Reshaping a nanobody against a SPASM domain protein

The site on this target, a 4Fe4S-binding SPASM domain-containing protein from Flavobacteriales, posed a mixed chemical problem. Strands rich in isoleucine lay beside loops bearing acidic and basic side chains. Burying hydrocarbon is generally favorable, whereas stripping water from polar groups carries a cost, and a binder here faced both kinds of surface.

The target sequence was: MHTADENIKINYGSIEIVKIKDELKIPVSCGTVKLENMNSSRAFYNESTHCNSCLHKKISIDAEGNIRNCPSMPQSFGNIKDTTLEKALNHKDFKKYWNLTKDKIEVCKDCEFRYICTDCRAYTEKTHENEFGLDTSKPLKCGYSPYTGEWEEWSTNPLKQKAIKYYRMQELVKKN

The starting binder, a nanobody of 112 residues, was: EVQLVESGGGLVQAGGSLRLSCVASGITEMSDSYAWYRQPPGNERDWVATIYLELTLYADSVKGRFTVSRDNAKNTLYLQMNSLEPEDTATYYCWDIDRDIWGQGTLVTVSS

The two are predicted to dock like this:
């Protein structure tokens, strides 16, 4: 990620807070699923079997101070200039994805990589929702099928074009 | 009783520097979140800077010129103001966000 070296990370108890230093356009590579990006560490595996590996116990603060689950998710839970992180954490929607594992995500629930692969809830295929209104769709930027063992380019898949349009990524993916 | 008292304001020429202090009394431990606001003459309070733990956030108008910091051993919040401009003239307030307590303010006047 282009901005990772400039971001500030601190721990607040067991919660990781990431402050985004500069507002940047979301690169096409953000949230991309590739074999070289898999994390086989014991810590990641243990987290992924019980929690959402991308969102659990994480808070993002954008360059303007807005409190979010991650920089790419649109819901703001307040601004640090006039609210507390405790108040944001108590918002009914803040933790709604914290315990959503890949066992509950379409296609990923059958994938052999599910416990070593990050789960992007910011960019999904927008095809499935659970009974609580949570988006359980396959990550948009994943071209792998566990049923065939084949990797395909996600950005040209006809079945993903509606989601690509929804996220307004048409120009970014043409440059791929 | 928890109180915040600002100090360090005064008259300074454009281009100069001042360091404001905000001392918290009646507490055993500083809050996690503090902010500086300022109220220019005849105007509403404007946000200047926030410090949450080690994180800092600044209004665009003061970025690169102002630095907020804290000394927990002295129960004191600081605002270092450099390269001051006449537009920085205001009463500066500190705010304990967690306790929702404001100080009385300290006046900064920047002459051209």
């Amino acid at each position: 990620m282009h901005t990772a070296d400039e971001n500030i990370k601190i721990n607040y108890g067991s919660i990781e807070i990431v402050k985004i230093k500069d507002e940047l356009k979301i690169p096409v590579s953000c949230g991309t699923v590739k074999l070289e990006n898999m994390n086989s560490s014991r810590a990641f595996y243990n987290e992924s079997t019980h929690c959402n590996s991308c969102l659990h116990k994480k808070i993002s603060i954008d360059a303007e101070g807005n409190i979010r689950n991650c920089p790419s998710m649109p819901q703001s839970f307040g601004n640090i200039k006039d609210t507390t992180l405790e108040k944001a954490l108590n918002h009914k929607d803040f933790k709604k994805y914290w315990n959503l594992t890949k066992d509950k995500i379409e296609v990923c629930k059958d994938c052999e990589f599910r416990y070593i692969c990050t789960d992007c809830r910011a960019y999904t295929e927008k095809t499935h929702e659970n009974e609580f209104g949570l988006d359980t769709s396959k990550p948009l930027k994943c071209g792998y099928s566990p049923y065939t063992g084949e990797w395909e380019e996600w950005s040209t898949n006809p079945l993903k074009q509606k989601a690509i349009k929804y996220y307004r990524m048409q120009e970014l993916v043409k440059k791929n | 009783e928890v109180q915040l008292v600002e100090s360090g304001g005064g008259l300074v020429q454009a281009g100069g520097s001042l360091r404001l202090s905000c001392v918290a009394s009646g507490i055993t431990e500083m809050s996690d979140s503090y902010a500086w606001y300022r109220q220019p003459p005849g105007n509403e309070r404007d946000w200047v800077a926030t410090i949450y733990l080690e994180l800092t956030l600044y209004a665009d108008s003061v970025k690169g010129r102002f630095t907020v910091s804290r000394d927990n051993a002295k129960n004191t919040l600081y605002l270092q103001m450099n390269s001051l401009e006449p537009e920085d003239t205001a009463t500066y307030y500190c705010w304990d966000i967690d306790r929702d307590i404001w100080g009385q303010g300290t006046l900064v006047t920047v002459s051209s």

Residues are numbered sequentially along each chain rather than by an antibody convention. All structures and binding outcomes were computed, and none was tested by experiment. Each round altered the parent sequence, meaning the best design up to that point.

Round 1 put leucine in place of Tyr52 and asparagine in place of Leu55, both in the binder's CDR2 loop. Tyr52 had rested on target Leu85, and Leu55 on target Ile8, Ile10 and Lys19. Evaluating the pair suggested poorer predicted binding, and the variant could not be placed reliably. Polar asparagine may have suited the isoleucines badly, although the two substitutions were not separated.

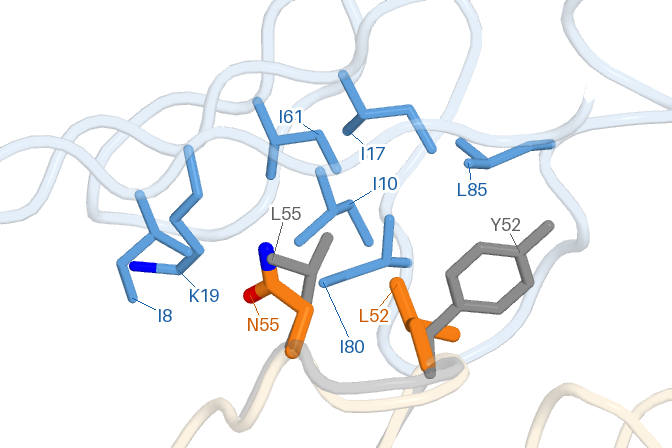
Leu52 and Asn55 are overlaid on the parent's pose near target Ile8, Ile10 and Leu85, with old side chains gray, new ones orange and target residues blue. These views use one predicted model apiece and draw its polar contacts as dashes; the discussion ignores those that don't recur across predictions.

Round 2 tried tyrosine in place of CDR2 Leu57, which lay against target Glu64, Gly65 and Ile80. This variant was predicted to bind worse. Its pose was uncertain, but a long, rigid ring plausibly fitted these loops less well than leucine.

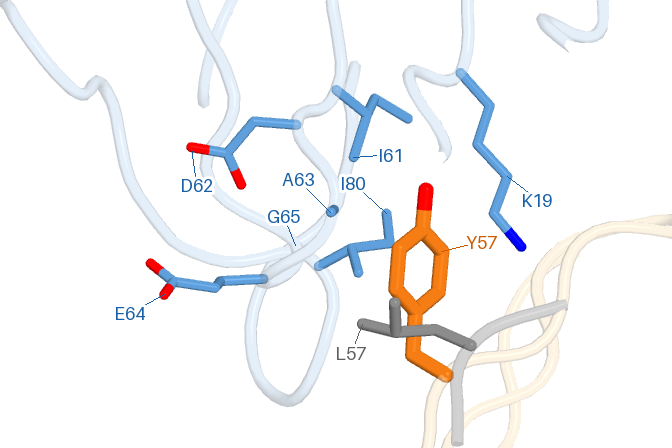
Tyrosine replaces Leu57 near target Glu64, Gly65 and Ile80.

Round 3 combined glycine in place of Tyr52 with tryptophan in place of Glu54, whose partners had been target Leu85 and Ile10, respectively. Modelled binding was weaker than the parent's, with no dependable pose. Glycine removes a side chain and loosens the backbone, while tryptophan adds bulk, and either could have been responsible.

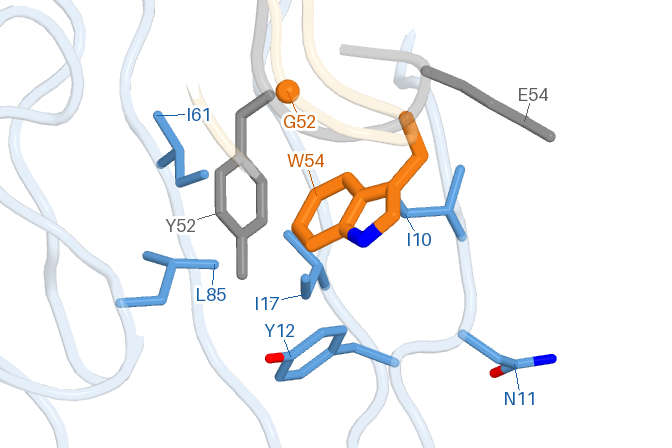
Gly52 and Trp54 are overlaid on the parent's pose near target Ile10 and Leu85.

Round 4 put phenylalanine in place of Tyr52, next to target Leu85, and lysine in place of CDR3 Ile97, which touched target Asp82 and Thr83. For this pair, the prediction was looser binding. No trustworthy arrangement emerged, so nothing supported the salt bridge one might expect between lysine and Asp82.

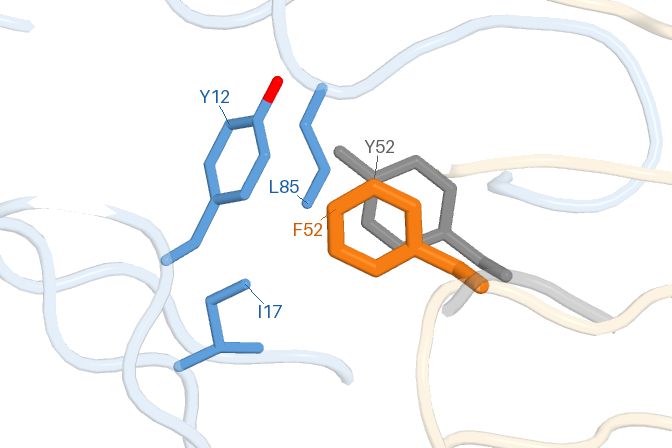
Phenylalanine replaces Tyr52 near target Tyr12, Ile17 and Leu85.

Round 5 tested only phenylalanine in place of Tyr52, removing the hydroxyl from the ring that met target Leu85. The substitution strengthened predicted binding and entered the parent sequence. Phe52 kept that contact and also reached target Tyr12 and Ile17, suggesting that this largely nonpolar patch preferred a ring without a polar tip. The result also implicated lysine in the previous round's loss.

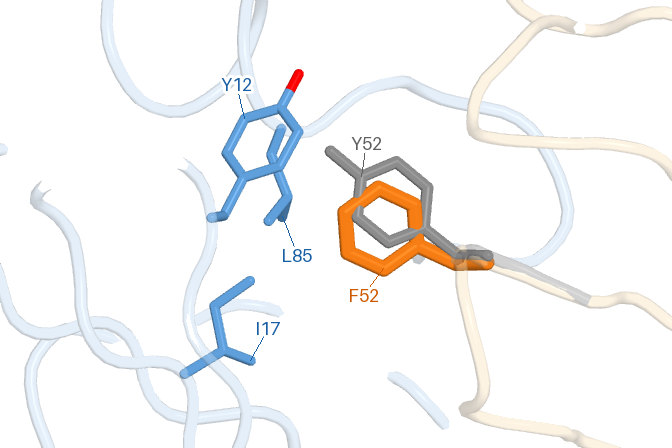
Phenylalanine in place of Tyr52 is shown with target Tyr12, Ile17 and Leu85.

Round 6 introduced histidine in place of Leu53 and glutamine in place of Thr56, both in CDR2. Leu53 had covered target Ile10 and Tyr12, while Thr56 only grazed target Lys19. The calculation suggested much poorer binding and left the pose unresolved. Losing leucine's hydrophobic contacts seemed the likelier cause, though glutamine could have contributed.

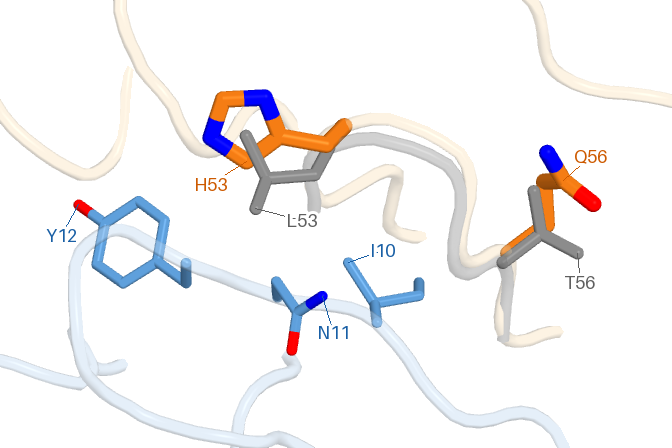
The His53 and Gln56 substitutions appear with target Ile10, Asn11 and Tyr12.

Round 7 put tyrosine in place of CDR2 Thr50, which in this parent leaned on target Lys81 and hydrogen-bonded to its backbone. The variant was expected to bind far worse, and no convincing complex was found. Tyrosine also has a hydroxyl, but probably held it too far out, on too large a side chain, to stand in for threonine.

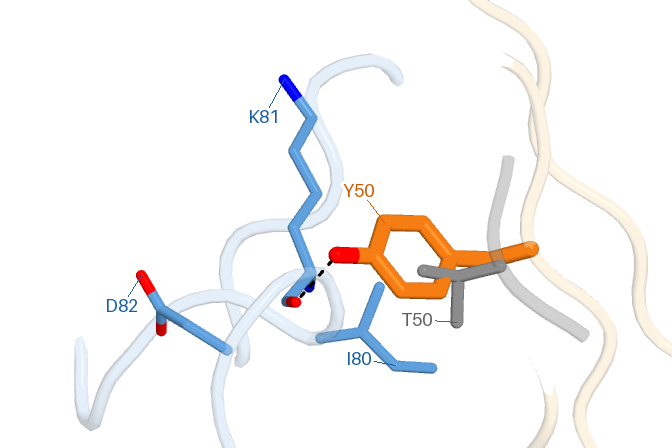
Tyrosine replaces Thr50 near target Ile80, Lys81 and Asp82.

Round 8 paired aspartate in place of Thr50 with histidine in place of Leu57. The threonine had engaged target Lys81, and the leucine target Glu64, Gly65 and Ile80. Computed binding was far weaker than the parent's, without a credible pose. Aspartate may have been costly to bury beside a loop that also carried target Asp82, and histidine may have packed poorly.

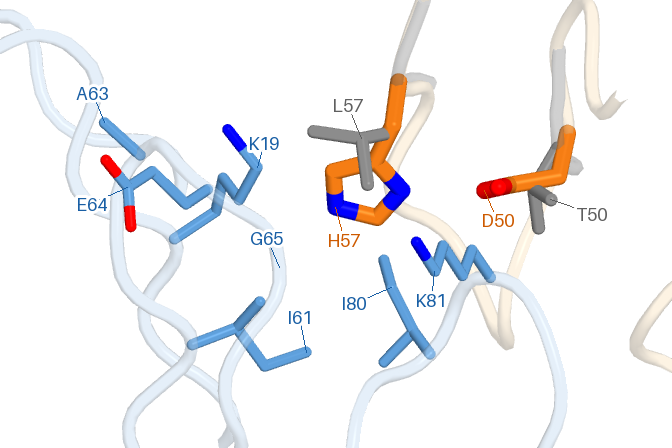
Asp50 and His57 are overlaid on the parent's pose near target Glu64, Ile80 and Lys81.

Round 9 tried leucine in place of CDR1 Ala35, which just brushed target Lys81. Here the forecast was looser binding. Leu35 did pack against Lys81, while binder Thr50 gained target Ile80 and binder Ile97 gained target Thr84. However, Thr50 lost its packing and hydrogen bond with Lys81, and binder Trp95 lost target Asp82. The added bulk apparently displaced more useful interactions.

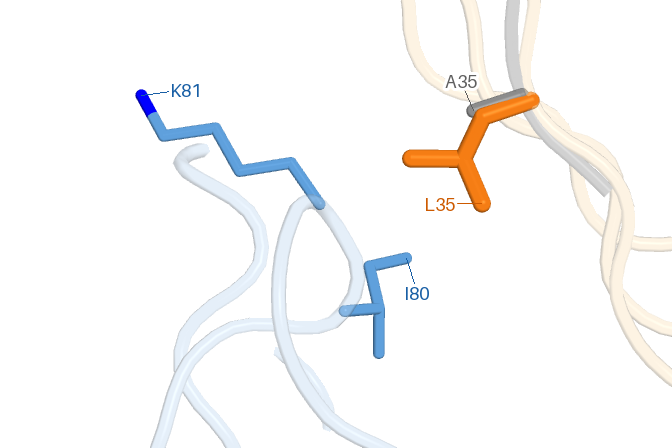
Leucine replaces Ala35 beside target Ile80 and Lys81.

Round 10 put glutamine in place of CDR1 Ser33, which had no consistent partner, and leucine in place of Ile97, which touched target Asp82 and Thr83. Together they strengthened modelled binding, and both were carried forward. Gln33 hydrogen-bonded to the backbone of target Ile80 and Thr83, while Leu97 retained only Asp82. Glutamine's longer reach offered a plausible explanation, but neither substitution was tested alone.

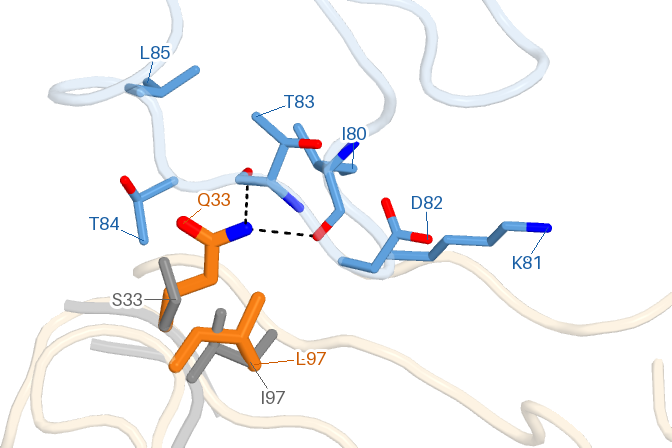
The Gln33 and Leu97 substitutions appear with target Ile80, Asp82 and Thr83.

Round 11 used lysine in place of Leu57 and isoleucine in place of CDR3 Trp95. Leu57 had met target Glu64, Gly65 and Ile80, and Trp95 had lain against target Asp82. Modelling suggested much poorer binding and gave no reliable pose. Any attraction between lysine and Glu64 presumably failed to repay lost packing at one or both positions.

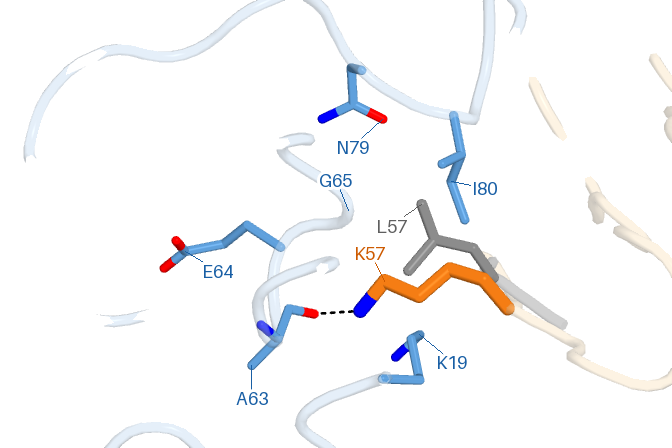
Lysine replaces Leu57 near target Glu64, Gly65 and Ile80.

Round 12 put isoleucine in place of CDR1 Asp32, which packed against and hydrogen-bonded to target Tyr12, and aspartate in place of Leu97, which touched target Asp82. This variant was predicted to bind far worse. Its placement was uncertain, but repulsion between the new aspartate and Asp82 was a reasonable suspect.

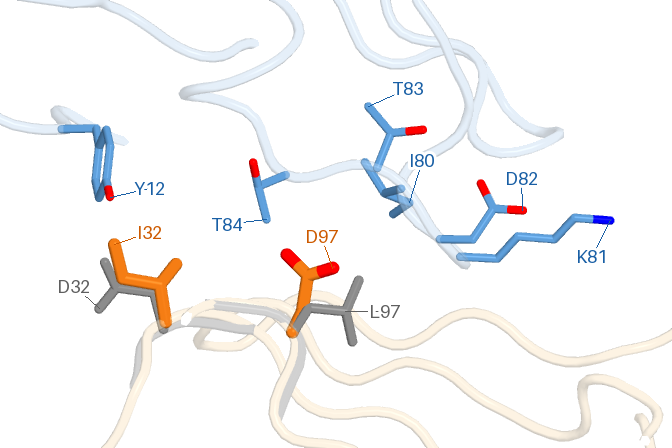
Ile32 and Asp97 are overlaid on the parent's pose near target Tyr12 and Asp82.

Round 13 tried phenylalanine in place of Asp32 and glutamine in place of Phe52. Both old residues had touched target Tyr12, and Phe52 also met target Ile17 and Leu85. Expected binding was weaker than the parent's. Phe32 lay against Tyr12 without a hydrogen bond. Gln52 bonded to the backbone of target Thr83 and Leu85 and packed against Thr84 and Leu85, while binder Gln33 also gained Thr84. These polar links may not have made up for removing a hydrophobic side chain from position 52.

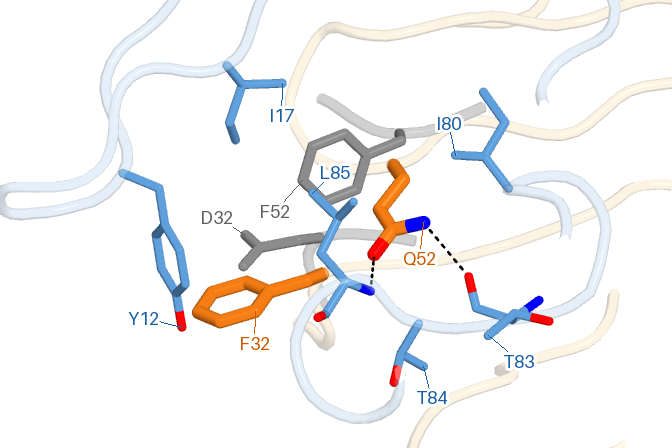
The Phe32 and Gln52 substitutions appear with target Tyr12, Thr83 and Leu85.

Round 14 put leucine in place of Phe52, which contacted target Tyr12, Ile17 and Leu85, and glutamate in place of CDR3 Asp98, which skimmed target Thr84. For this pair, the prediction was tighter binding, and both joined the parent sequence. Leu52 kept only Leu85, and Glu98 remained marginal. Binder Thr50 gained target Ile80 but lost its hydrogen bond to Lys81, and binder Asp32 lost its hold on Tyr12. The contacts did not explain the gain, though leucine's acceptance here cast further suspicion on Asn55 in round 1.

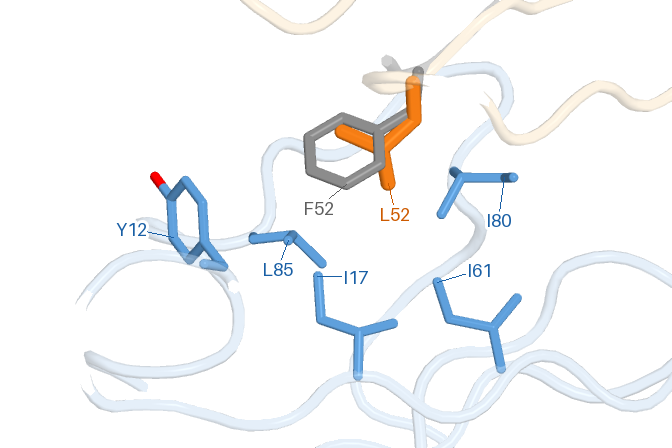
Leucine replaces Phe52 near target Tyr12, Ile17 and Leu85.

Round 15 combined glycine in place of Leu57, the partner of target Glu64, Gly65 and Ile80, with lysine in place of Leu97, beside target Asp82. The pair greatly weakened computed binding. Gly57 scarcely reached Ile80. Lys97 hydrogen-bonded to the backbone of target Ile80 and Thr83, while binder Gln33 lost those bonds and shifted to target Thr84 and the Leu85 backbone. Binder Asp32 regained packing with target Tyr12. Lost hydrophobic cover and competition with Gln33 could both have hurt.

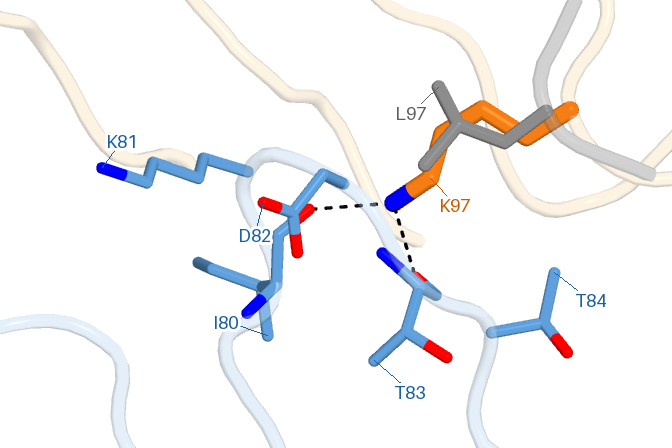
Lysine replaces Leu97 near target Ile80, Asp82 and Thr83.

Round 16 put glutamate in place of Asp32, now only lightly touching target Tyr12, and isoleucine in place of Leu97, against target Asp82. The calculation suggested essentially unchanged binding, so the parent was retained. Glu32 packed against Tyr12, Ile97 kept Asp82, and binder Leu52 gained target Ile80. Binder Tyr37 lost a hydrogen bond to the backbone of target Lys81, perhaps offsetting the gains.

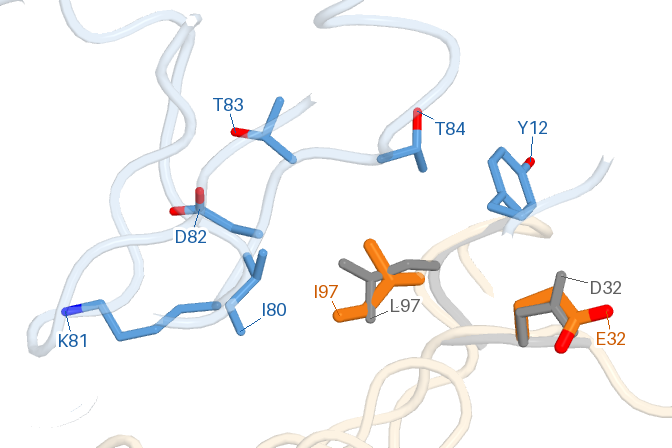
The Glu32 and Ile97 substitutions appear with target Tyr12 and Asp82.

Round 17 tried histidine in place of CDR1 Glu29, which lacked a stable contact, and valine in place of Leu97, against target Asp82. The variant was predicted to bind about as well as the parent and was not adopted. His29 found no lasting partner, Val97 kept Asp82, and binder Leu52 again reached target Ile80. Position 97 seemed to accept several aliphatic shapes.

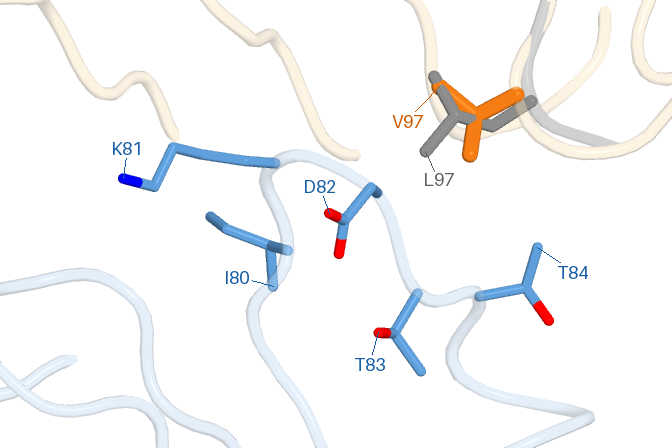
Valine replaces Leu97 near target Asp82 and Thr83.

The best design overall came from round 14 and carried Gln33, Leu52, Leu97 and Glu98. Its predicted binding was far better than the starting nanobody's, with moderate confidence in the modelled interface.

Its sequence was: EVQLVESGGGLVQAGGSLRLSCVASGITEMSDQYAWYRQPPGNERDWVATILLELTLYADSVKGRFTVSRDNAKNTLYLQMNSLEPEDTATYYCWDLERDIWGQGTLVTVSS

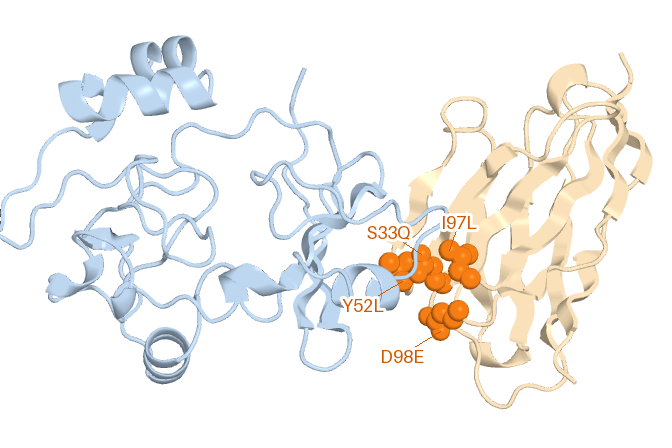
The whole final complex shows the target in pale blue, the binder in pale orange and the side chains that differ from the start as orange spheres.

Against this target, the predictions favored a hydrophobic CDR2. Binder Leu53 and Leu55 covered the strands around target Ile10, Leu57 met target Glu64, Gly65 and Ile80, and a nonpolar leucine or phenylalanine at position 52 met target Leu85. Along the target loop from Ile80 to Thr83, the favored design made backbone hydrogen bonds through Gln33 and framework Tyr37. It packed there with framework Trp47, compact Thr50, Trp95 and an aliphatic residue at position 97, where leucine, isoleucine and valine all served.

The predictions disfavored extra bulk at binder positions 35 and 50, every variant that replaced Leu57, and every variant with a charge at position 97, although much of that evidence came from paired substitutions. Despite the site's charged side chains, they favored fitted nonpolar packing and neutral hydrogen bonds to backbone over added opposite charges.